# A nanobody against a cyanobacterial DUF1311 protein

The surface this nanobody covers is largely helical, with hydrophobic side chains lying between acidic and other polar ones. It belongs to a DUF1311 domain-containing protein from Cyanophyceae. All structures here are predictions, and every verdict on binding is computed from them, not measured.

Target sequence: MIGGSMKQQHIAWVTGLAIALGVSLVGHKTQTLQAQAPNVDCQAPRGTPEYNYCAQEHYAEVDTKLNRVYQDWKERLNPAAQTKLTDAALDWIDYRDAHCAFDVREAIGGTGYSAYLNDCLASLTEARTAELEYQTTLIP

Starting nanobody: QVQLQESGGGLVQAGGSLRLSCAASGSTLGGLIAGWYRQAPGKQREFVAISAFQLLIYAGSVKGRFTISRDNAKNTVYLQMNSLEPEDTAVYYCNVKKDLEDYWGQGTQVTVSA

The predicted pose of the binder on its target:
Amino acid sequence: MIGGSMKQQHIAWVTGLAIALGVSLVGHKTQTLQAQAPNVDCQAPRGTPEYNYCAQEHYAEVDTKLNRVYQDWKERLNPAAQTKLTDAALDWIDYRDAHCAFDVREAIGGTGYSAYLNDCLASLTEARTAELEYQTTLIP
Amino acid sequence: QVQLQESGGGLVQAGGSLRLSCAASGSTLGGLIAGWYRQAPGKQREFVAISAFQLLIYAGSVKGRFTISRDNAKNTVYLQMNSLEPEDTAVYYCNVKKDLEDYWGQGTQVTVSA
């Protein structure tokens, strides 16, 4: 495995306007392609297909928040610090993927694999977001 | 097995714009990490941008000029390149990570003339 040094500046990626819907707390985000399941209630998912769908929706939601926190923090940093944050982000993604591949290894090939994977990804993403949010409160 | 096909490269004058496309087949992009790398003659392949689903990471050298996006309905990843400079001249490669394995396209040439 050959890792190149990775660097960058941000740019906001927006999946379009998020449109919040009433009782559904996450609102419906425009767009996703896979299983269009407009009747899925993620507070009461039914069976593996709905669990898979809801896990992906949750991961998308927490990942969107991470991107916002990351971009906001990055914009406040000088270029040298931006480079260090970029490198940390790239390393964190590699860690996240390797960890979740290990964590869900026994679900490979099963119909619920997508839910296990997305739940793991979401969990690590929430933790990373909290780390960055905390750091922004400690350092101007 | 993921197969990737880049398109959209070409010759452009400095200050111009190009949009690269990477159509994936053999797997849905979904939440997979997808990105763009580039390789100038005689240099190592270098990171340009990746999309870890909603999280976007860019190389410093393309700050504010390049935007990665994806359209999961078309199973395609894009790289919008604005304010191109001669130093952006390279073969651009699409990359997708699936099951800890990297999949690469054949590359598309971008040439920026002064």
């Amino acid at each position: 495995m050959i890792g190149g040094s990775m660097k960058q500046q941000h740019i906001a990626w927006v999946t379009g306007l998020a449109i919040a819907l009433g009782v559904s707390l996450v609102g419906h985000k425009t767009q996703t392609l896979q299983a269009q399941a407009p009747n899925v209630d993620c507070q009461a998912p039914r069976g593996t297909p709905e669990y898979n769908y809801c896990a992906q929706e949750h991961y998308a939601e927490v990942d969107t928040k991470l991107n916002r926190v990351y971009q906001d923090w990055k914009e406040r940093l000088n270029p040298a610090a931006q480079t260090k944050l970029t490198d940390a982000a790239l390393d964190w993604i590699d860690y996240r993927d390797a960890h979740c591949a290990f964590d869900v290894r026994e679900a490979i090939g099963g119909t619920g694999y997508s839910a296990y994977l997305n739940d793991c990804l979401a969990s690590l993403t929430e933790a990373r977001t909290a780390e960055l949010e905390y750091q922004t409160t400690l350092i101007p | 097995q993921v197969q990737l096909q880049e398109s959209g490269g070409g010759l452009v004058q400095a200050g111009g714009s190009l949009r690269l496309s990477c159509a994936a087949s053999g797997s849905t992009l979904g939440g997979l990490i997808a990105g763009w790398y580039r390789q100038a003659p005689g240099k190592q392949r270098e990171f340009v941008a990746i999309s870890a689903f909603q999280l976007l990471i860019y190389a410093g050298s393309v700050k504010g000029r390049f935007t990665i996006s994806r359209d999961n309905a078309k199973n395609t990843v894009y790289l919008q390149m604005n304010s191109l400079e001669p130093e952006d001249t390279a073969v651009y490669y699409c990359n997708v990570k699936k099951d800890l394995e990297d999949y690469w396209g054949q590359g598309t040439q971008v040439t920026v003339s002064a």

Numbering runs sequentially along each chain and follows no antibody scheme. At the start, binder CDR2 lies across two stretches of target helix, Y59 to Q71 and A89 to I93. From CDR1, I33 touches target I93, and from CDR3, L100 rests on target D97 and A101. Each candidate is made from, and compared with, the best design so far, called the template. Mutations always refer to the binder.

## CDR2 across the helices

Q54V, in CDR2, makes the modelled interaction much stronger. Like the glutamine, valine packs on target D63 and T64 and hydrogen-bonds to D63 through its backbone. The pose shifts, and binder F53 picks up target Q56. A compact, β-branched side chain may steady the loop, though such similar contacts do not explain so large a gain. This candidate becomes the template.

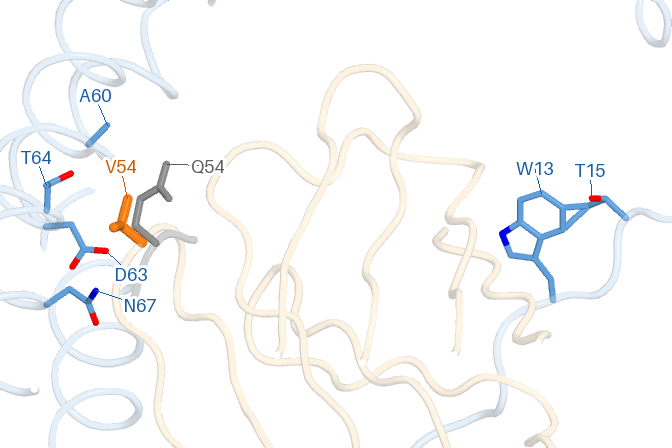
Q54V beside target A60, D63, T64 and N67, with the old side chain gray, the new one orange and target residues blue. Each close-up shows one of several predicted models, with close polar atoms joined by dashes; the text counts only contacts that most of the models share.

I57R, further along CDR2, leaves predicted affinity about where it was. Isoleucine packs against target Y70, A89, L90 and I93, whereas arginine forms a salt bridge with target D87 in a different pose. The charge pair may offset the lost hydrophobic contact, but the new pose clouds the comparison. The template keeps I57.

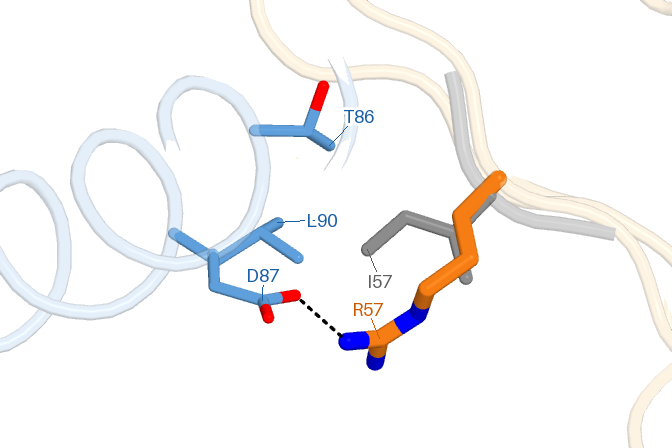
I57R near target T86, D87 and L90, with the old binder laid onto the new pose.

The calculation strongly disfavors the CDR2 mutation L55H. Leucine sits among target L66, N67, Y70 and I93, with its backbone bonded to D63. With histidine, no reliable complex emerges, so there are no new contacts to inspect. A polar ring is probably a poor match for this mostly hydrophobic pocket, and L55 stays.

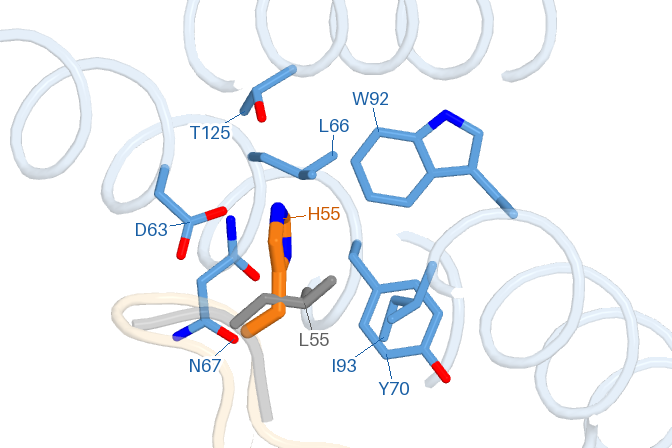
L55H laid onto the template's pose, among target L66, N67, Y70, W92 and I93.

F53L, also in CDR2, is expected to enhance affinity. Leucine retains the packing on target Y59 and A60 but gives up Q56. As the pose adjusts, binder I50 meets target L90 and V54 meets target N67, while binder A52 and I57 leave target I93. The smaller hydrophobe may let the loop settle more comfortably against the helix. L53 joins the template.

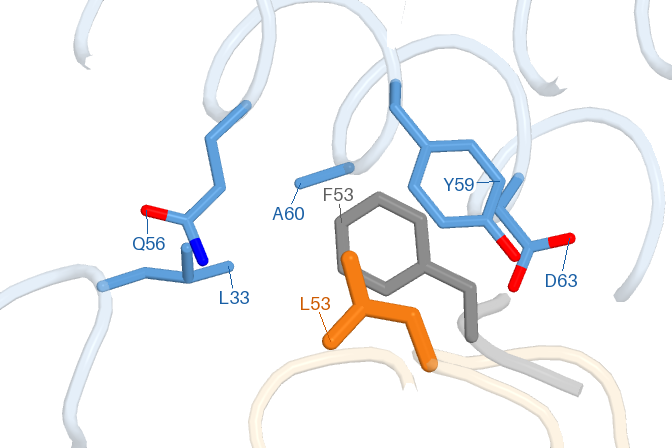
F53L next to target Q56, Y59, A60 and D63.

## The central pocket and the flanking loops

The next candidate combines G31S and I33T in CDR1, L55F in CDR2 and K98V in CDR3, and the modelled interaction gets stronger. Where glycine only grazed target Y59, S31 packs on it and hydrogen-bonds to target Q56 and N118. T33 exchanges packing on target I93 for hydrogen bonds to target R96 and D97. Both hydroxyls thus find polar partners.

F55 keeps the backbone bond to target D63 and the contacts with L66, N67 and Y70, and its ring meets W92 instead of I93, a plausible fit for a partly aromatic pocket. Position 98 has no lasting target contact before or after. The I50 and V54 contacts gained with F53L disappear. No single mutation can be credited, and all four pass into the template.

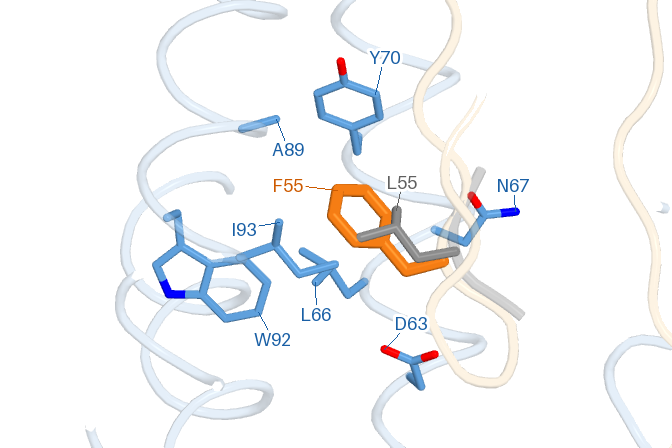
L55F among target D63, L66, N67, Y70, W92 and I93.

F55H and Y58G in CDR2, together with N95T and L100V in CDR3, are predicted to be very harmful. The calculation cannot place this binder with confidence. In the template, F55 occupies the pocket, Y58 brushes target K74 and T86, N95 has no consistent partner, and L100 lies on target A98 and A101. Histidine at 55 is the likeliest cause, given its earlier effect alone, although the others may contribute. None is kept.

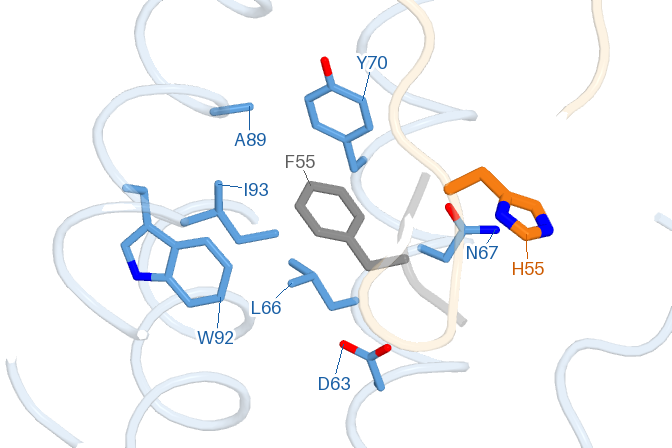
F55H laid onto the template's pose, near target L66, N67, Y70 and W92.

D99E, in CDR3, makes no appreciable difference to the calculation. Aspartate only skims target A101 and I108, while the longer glutamate packs on I108 in a shifted pose. That extra contact at the edge of the site seems to be worth little, and D99 remains.

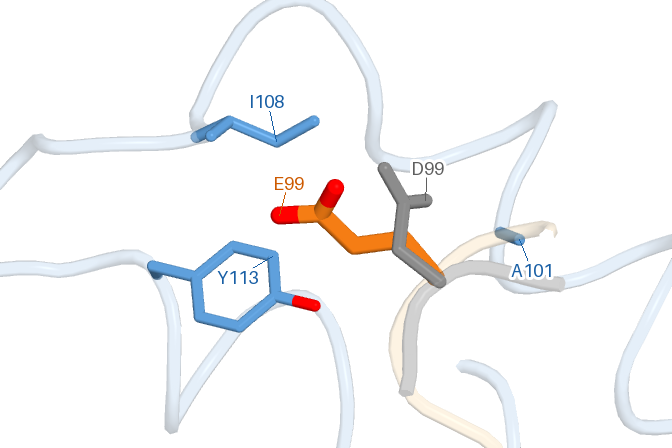
D99E near target A101, I108 and Y113.

With G30N in CDR1 and L53F, F55E and L56F in CDR2, the modelled interaction gets far weaker. No dependable pose is found. Template G30 hardly reaches target Q56, but the other positions are central: L53 and F55 bond to target D63 through the backbone, and L56 does the same with N67 and Q71. Glutamate at 55 would put a charge in the hydrophobic pocket, close to acidic D63. That is a plausible cause, though it is not isolated, and the template stands.

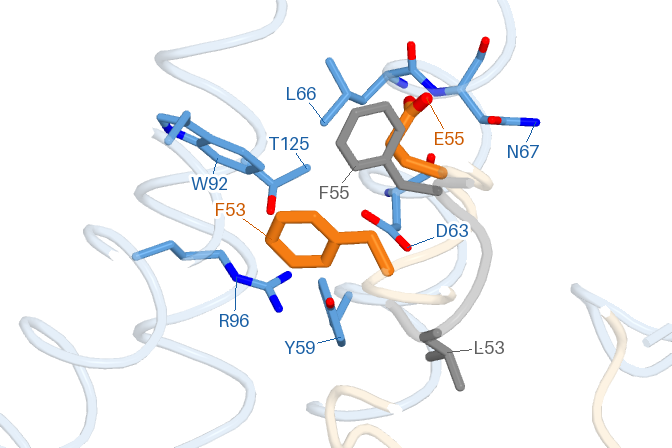
F55E and L53F laid onto the template's pose, near target Y59, D63, L66, N67 and W92.

## CDR3 and the rim of the site

L100K, in CDR3, is predicted to be harmless but no help. Leucine packs on target A98 and A101, and lysine keeps only A98. Tolerance of a charge suggests that this position is fairly exposed. The mutation is not adopted.

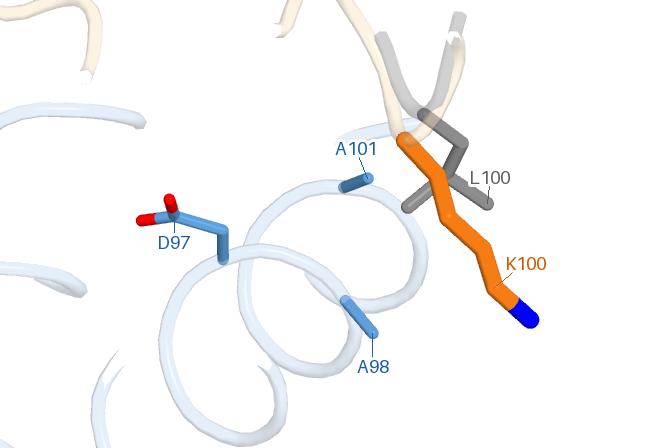
L100K beside target D97, A98 and A101.

A candidate carrying S31G and T33S in CDR1, I57V in CDR2 and D99Y in CDR3 is expected to reduce affinity. Glycine loses the hydrogen bonds to target Q56 and N118, while S33 preserves those to R96 and D97. V57 still touches target A89 but no longer L90, and Y99 packs on target I108 and Y113. Binder I50 and F55 gain target I93, and L100 leaves target A98. The missing hydroxyl at 31 and the shorter side chain at 57 are reasonable suspects, but their effects cannot be separated. The set is dropped.

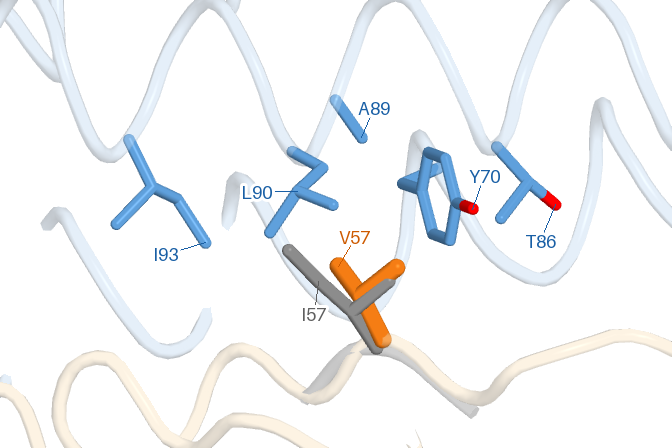
I57V near target Y70, T86, A89, L90 and I93.

The calculation is indifferent to L100G. Removing this CDR3 side chain leaves only a faint contact with target A101. In the shifted pose, binder T33 packs on target I93 and binder K97 on target D97. Either these compensate or the leucine contributes little. The template retains L100.

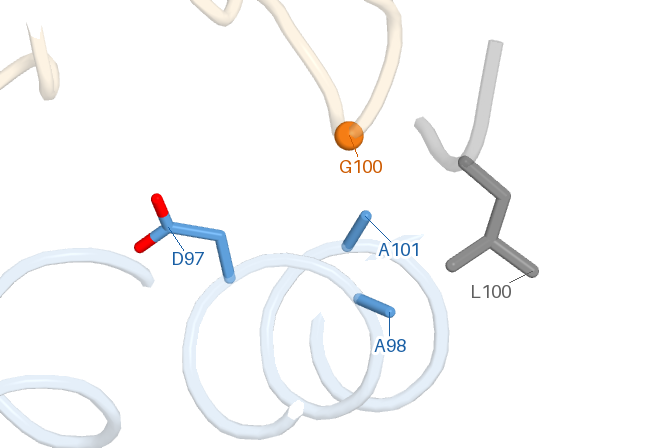
L100G beside target D97, A98 and A101.

I50M, at the start of CDR2, leaves the modelled interaction essentially unchanged. Methionine packs on target L90 and I93, which isoleucine hardly reaches. Binder L32 also gains target L117 and L121, and F55 gains I93. However, T33 loses its hydrogen bonds to target R96 and D97, and binder K97 loses its salt bridge with target D94. Added packing appears to balance the lost polar contacts, so I50 stays.

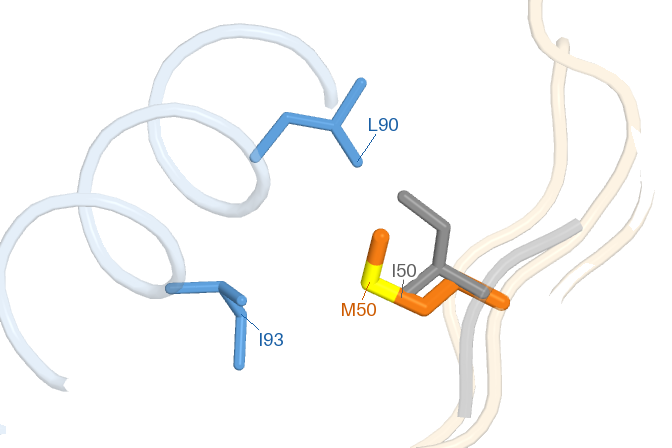
I50M against target L90 and I93.

Back in CDR3, L100I is neither favored nor disfavored. Isoleucine just grazes target A101, where leucine packed on both A98 and A101, and binder T33 gains target I93. As with lysine and glycine, the side chain at 100 seems to matter little. The template is unchanged.

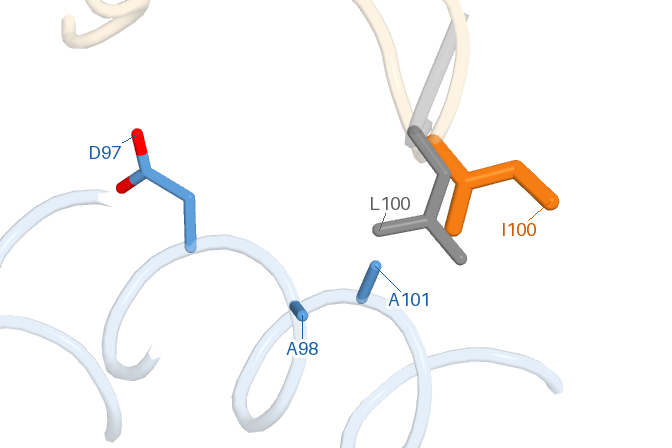
L100I near target D97, A98 and A101.

## The D63 face and its surroundings

Four CDR2 mutations, I50M, A52S, L53F and Y58N, are together expected to reduce affinity sharply. M50 again packs on target L90 and I93. S52 turns marginal contacts into hydrogen bonds with target Y59 and D63, and N58 gains a backbone bond to target K74. F53 packs on A60 and D63 but lacks leucine's contact with Y59 and its backbone bond to D63. Binder V54 loses packing on D63 and gains N67, while F55 gains target I93.

The new hydrogen bonds evidently do not ensure a better interface. I50M was neutral alone and leucine earlier outperformed phenylalanine at 53, so a disturbed fit around D63 is a reasonable but unproven explanation. The candidate is set aside.

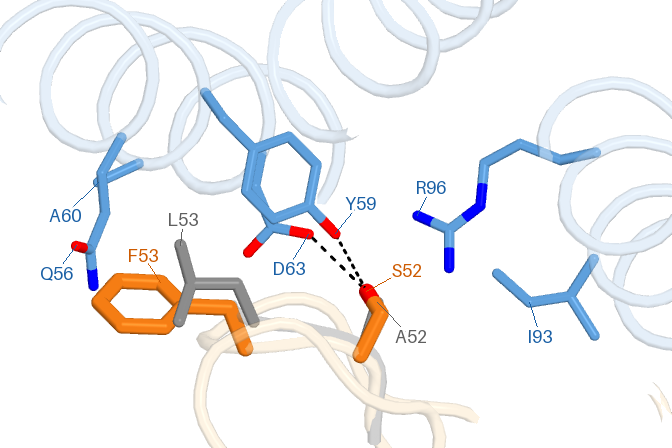
L53F and A52S near target Y59, A60, D63, I93 and R96.

Predicted affinity holds steady with V54I in CDR2. The pose shifts, yet isoleucine reproduces valine's backbone bond to target D63 and its packing on D63 and T64. Either β-branched hydrophobe seems to suit the position, and V54 is retained.

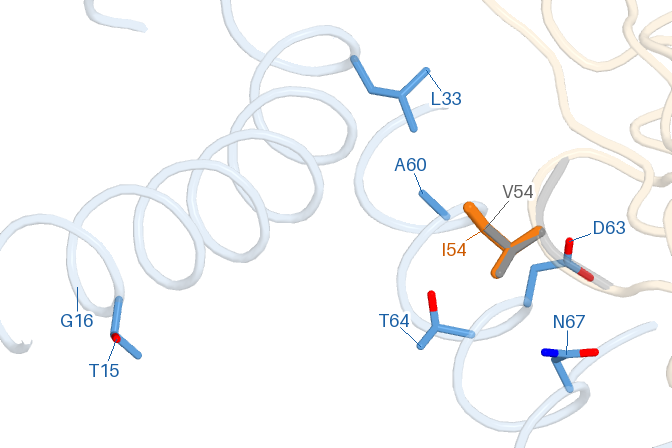
V54I beside target A60, D63, T64 and N67.

G30D, in CDR1, comes out level with the template in the calculation. Glycine scarcely touches target Q56, whereas aspartate hydrogen-bonds to target Y113 and packs on L117. Binder L32 gains target D97 and L117, and T33 gains target I93, but T33 loses its bond to R96 and L100 leaves target A98. This looks like an even trade, and it is not carried forward.

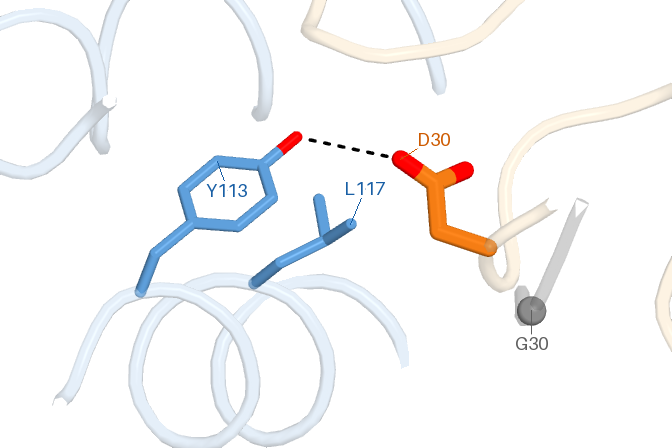
G30D near target Y113 and L117, with the old binder laid onto the new pose.

D99G, in CDR3, is predicted to be harmless, with no gain. Aspartate's slight contacts with target A101 and I108 give way to equally slight ones with D97 and A101, and binder L100 loses A101. The acidic side chain appears dispensable, though the template keeps it.

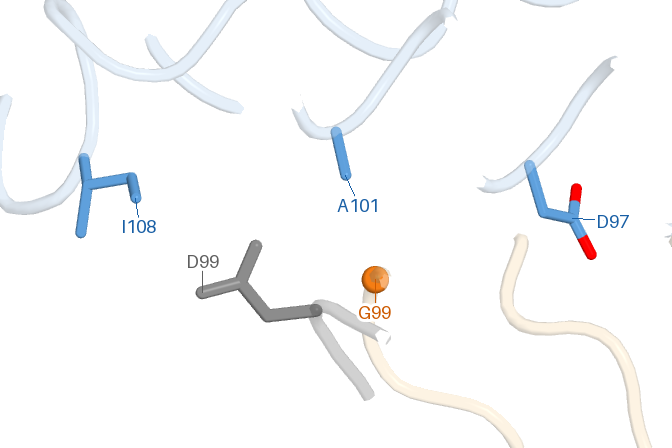
D99G near target D97, A101 and I108.

L53P, in CDR2, weakens the modelled interaction. Proline still packs on target Y59 but loses A60 and the backbone bond to D63. Binder T33 also loses its bond to target D97, while F55 gains target A89 and I93. Proline has no amide hydrogen to donate and restricts the backbone, which probably spoils the fit at D63. L53 stays.

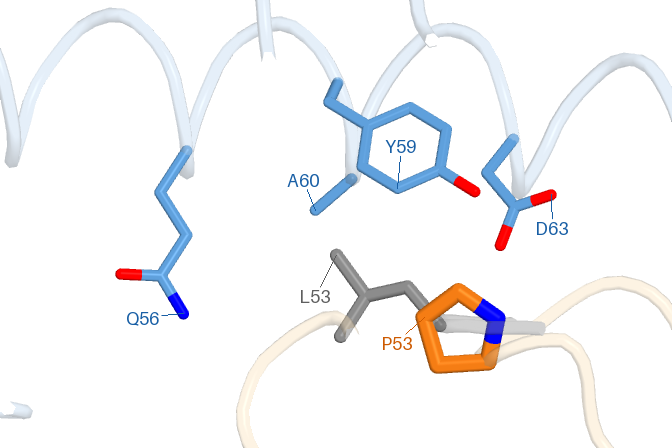
L53P next to target Q56, Y59, A60 and D63.

## What the target asks of a binder

The best design overall carries G31S, I33T, F53L, Q54V, L55F and K98V. The calculation strongly favors it over the starting nanobody and models its interface with confidence.

Final nanobody: QVQLQESGGGLVQAGGSLRLSCAASGSTLGSLTAGWYRQAPGKQREFVAISALVFLIYAGSVKGRFTISRDNAKNTVYLQMNSLEPEDTAVYYCNVKVDLEDYWGQGTQVTVSA

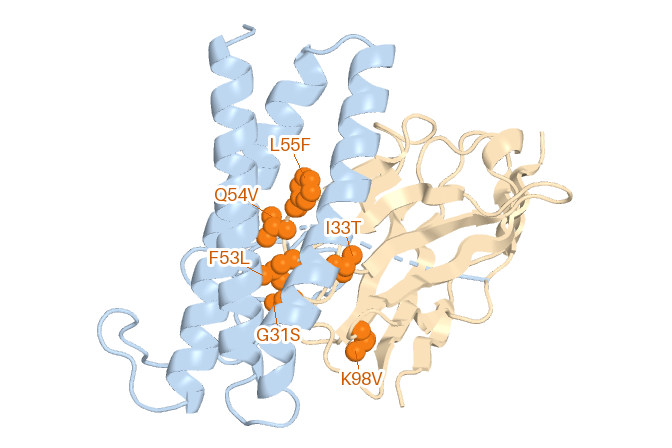
The whole final complex, with the target pale blue, the binder pale orange and side chains that differ from the start as orange spheres.

The predictions favor an interface carried by CDR2, with the backbone of binder residues 53 to 55 bonded to target D63 and that of L56 to target N67 and Q71. Leucine is preferred at 53, against target Y59 and A60, and valine or isoleucine at 54, over D63 and T64. Position 55 calls for a hydrophobe, leucine or phenylalanine, in the pocket formed by target L66, N67, Y70 and W92. Binder I57 and framework F47 cover target L90, although arginine at 57 did comparably in another pose.

In CDR1, the favored design offers small hydroxyl side chains: S31 to target Q56 and N118, and T33 to target R96 and D97. Their separate value is untested. Binder K97 pairs with target D94, while positions 99 and 100 accept varied side chains without predicted benefit.

The calculations argue against histidine, and probably glutamate, at 55, against proline or phenylalanine at 53, and against returning to glutamine at 54. Extra contacts around the rim bring no predicted gain in these candidates, so the fit of CDR2 around target D63 is the feature to protect.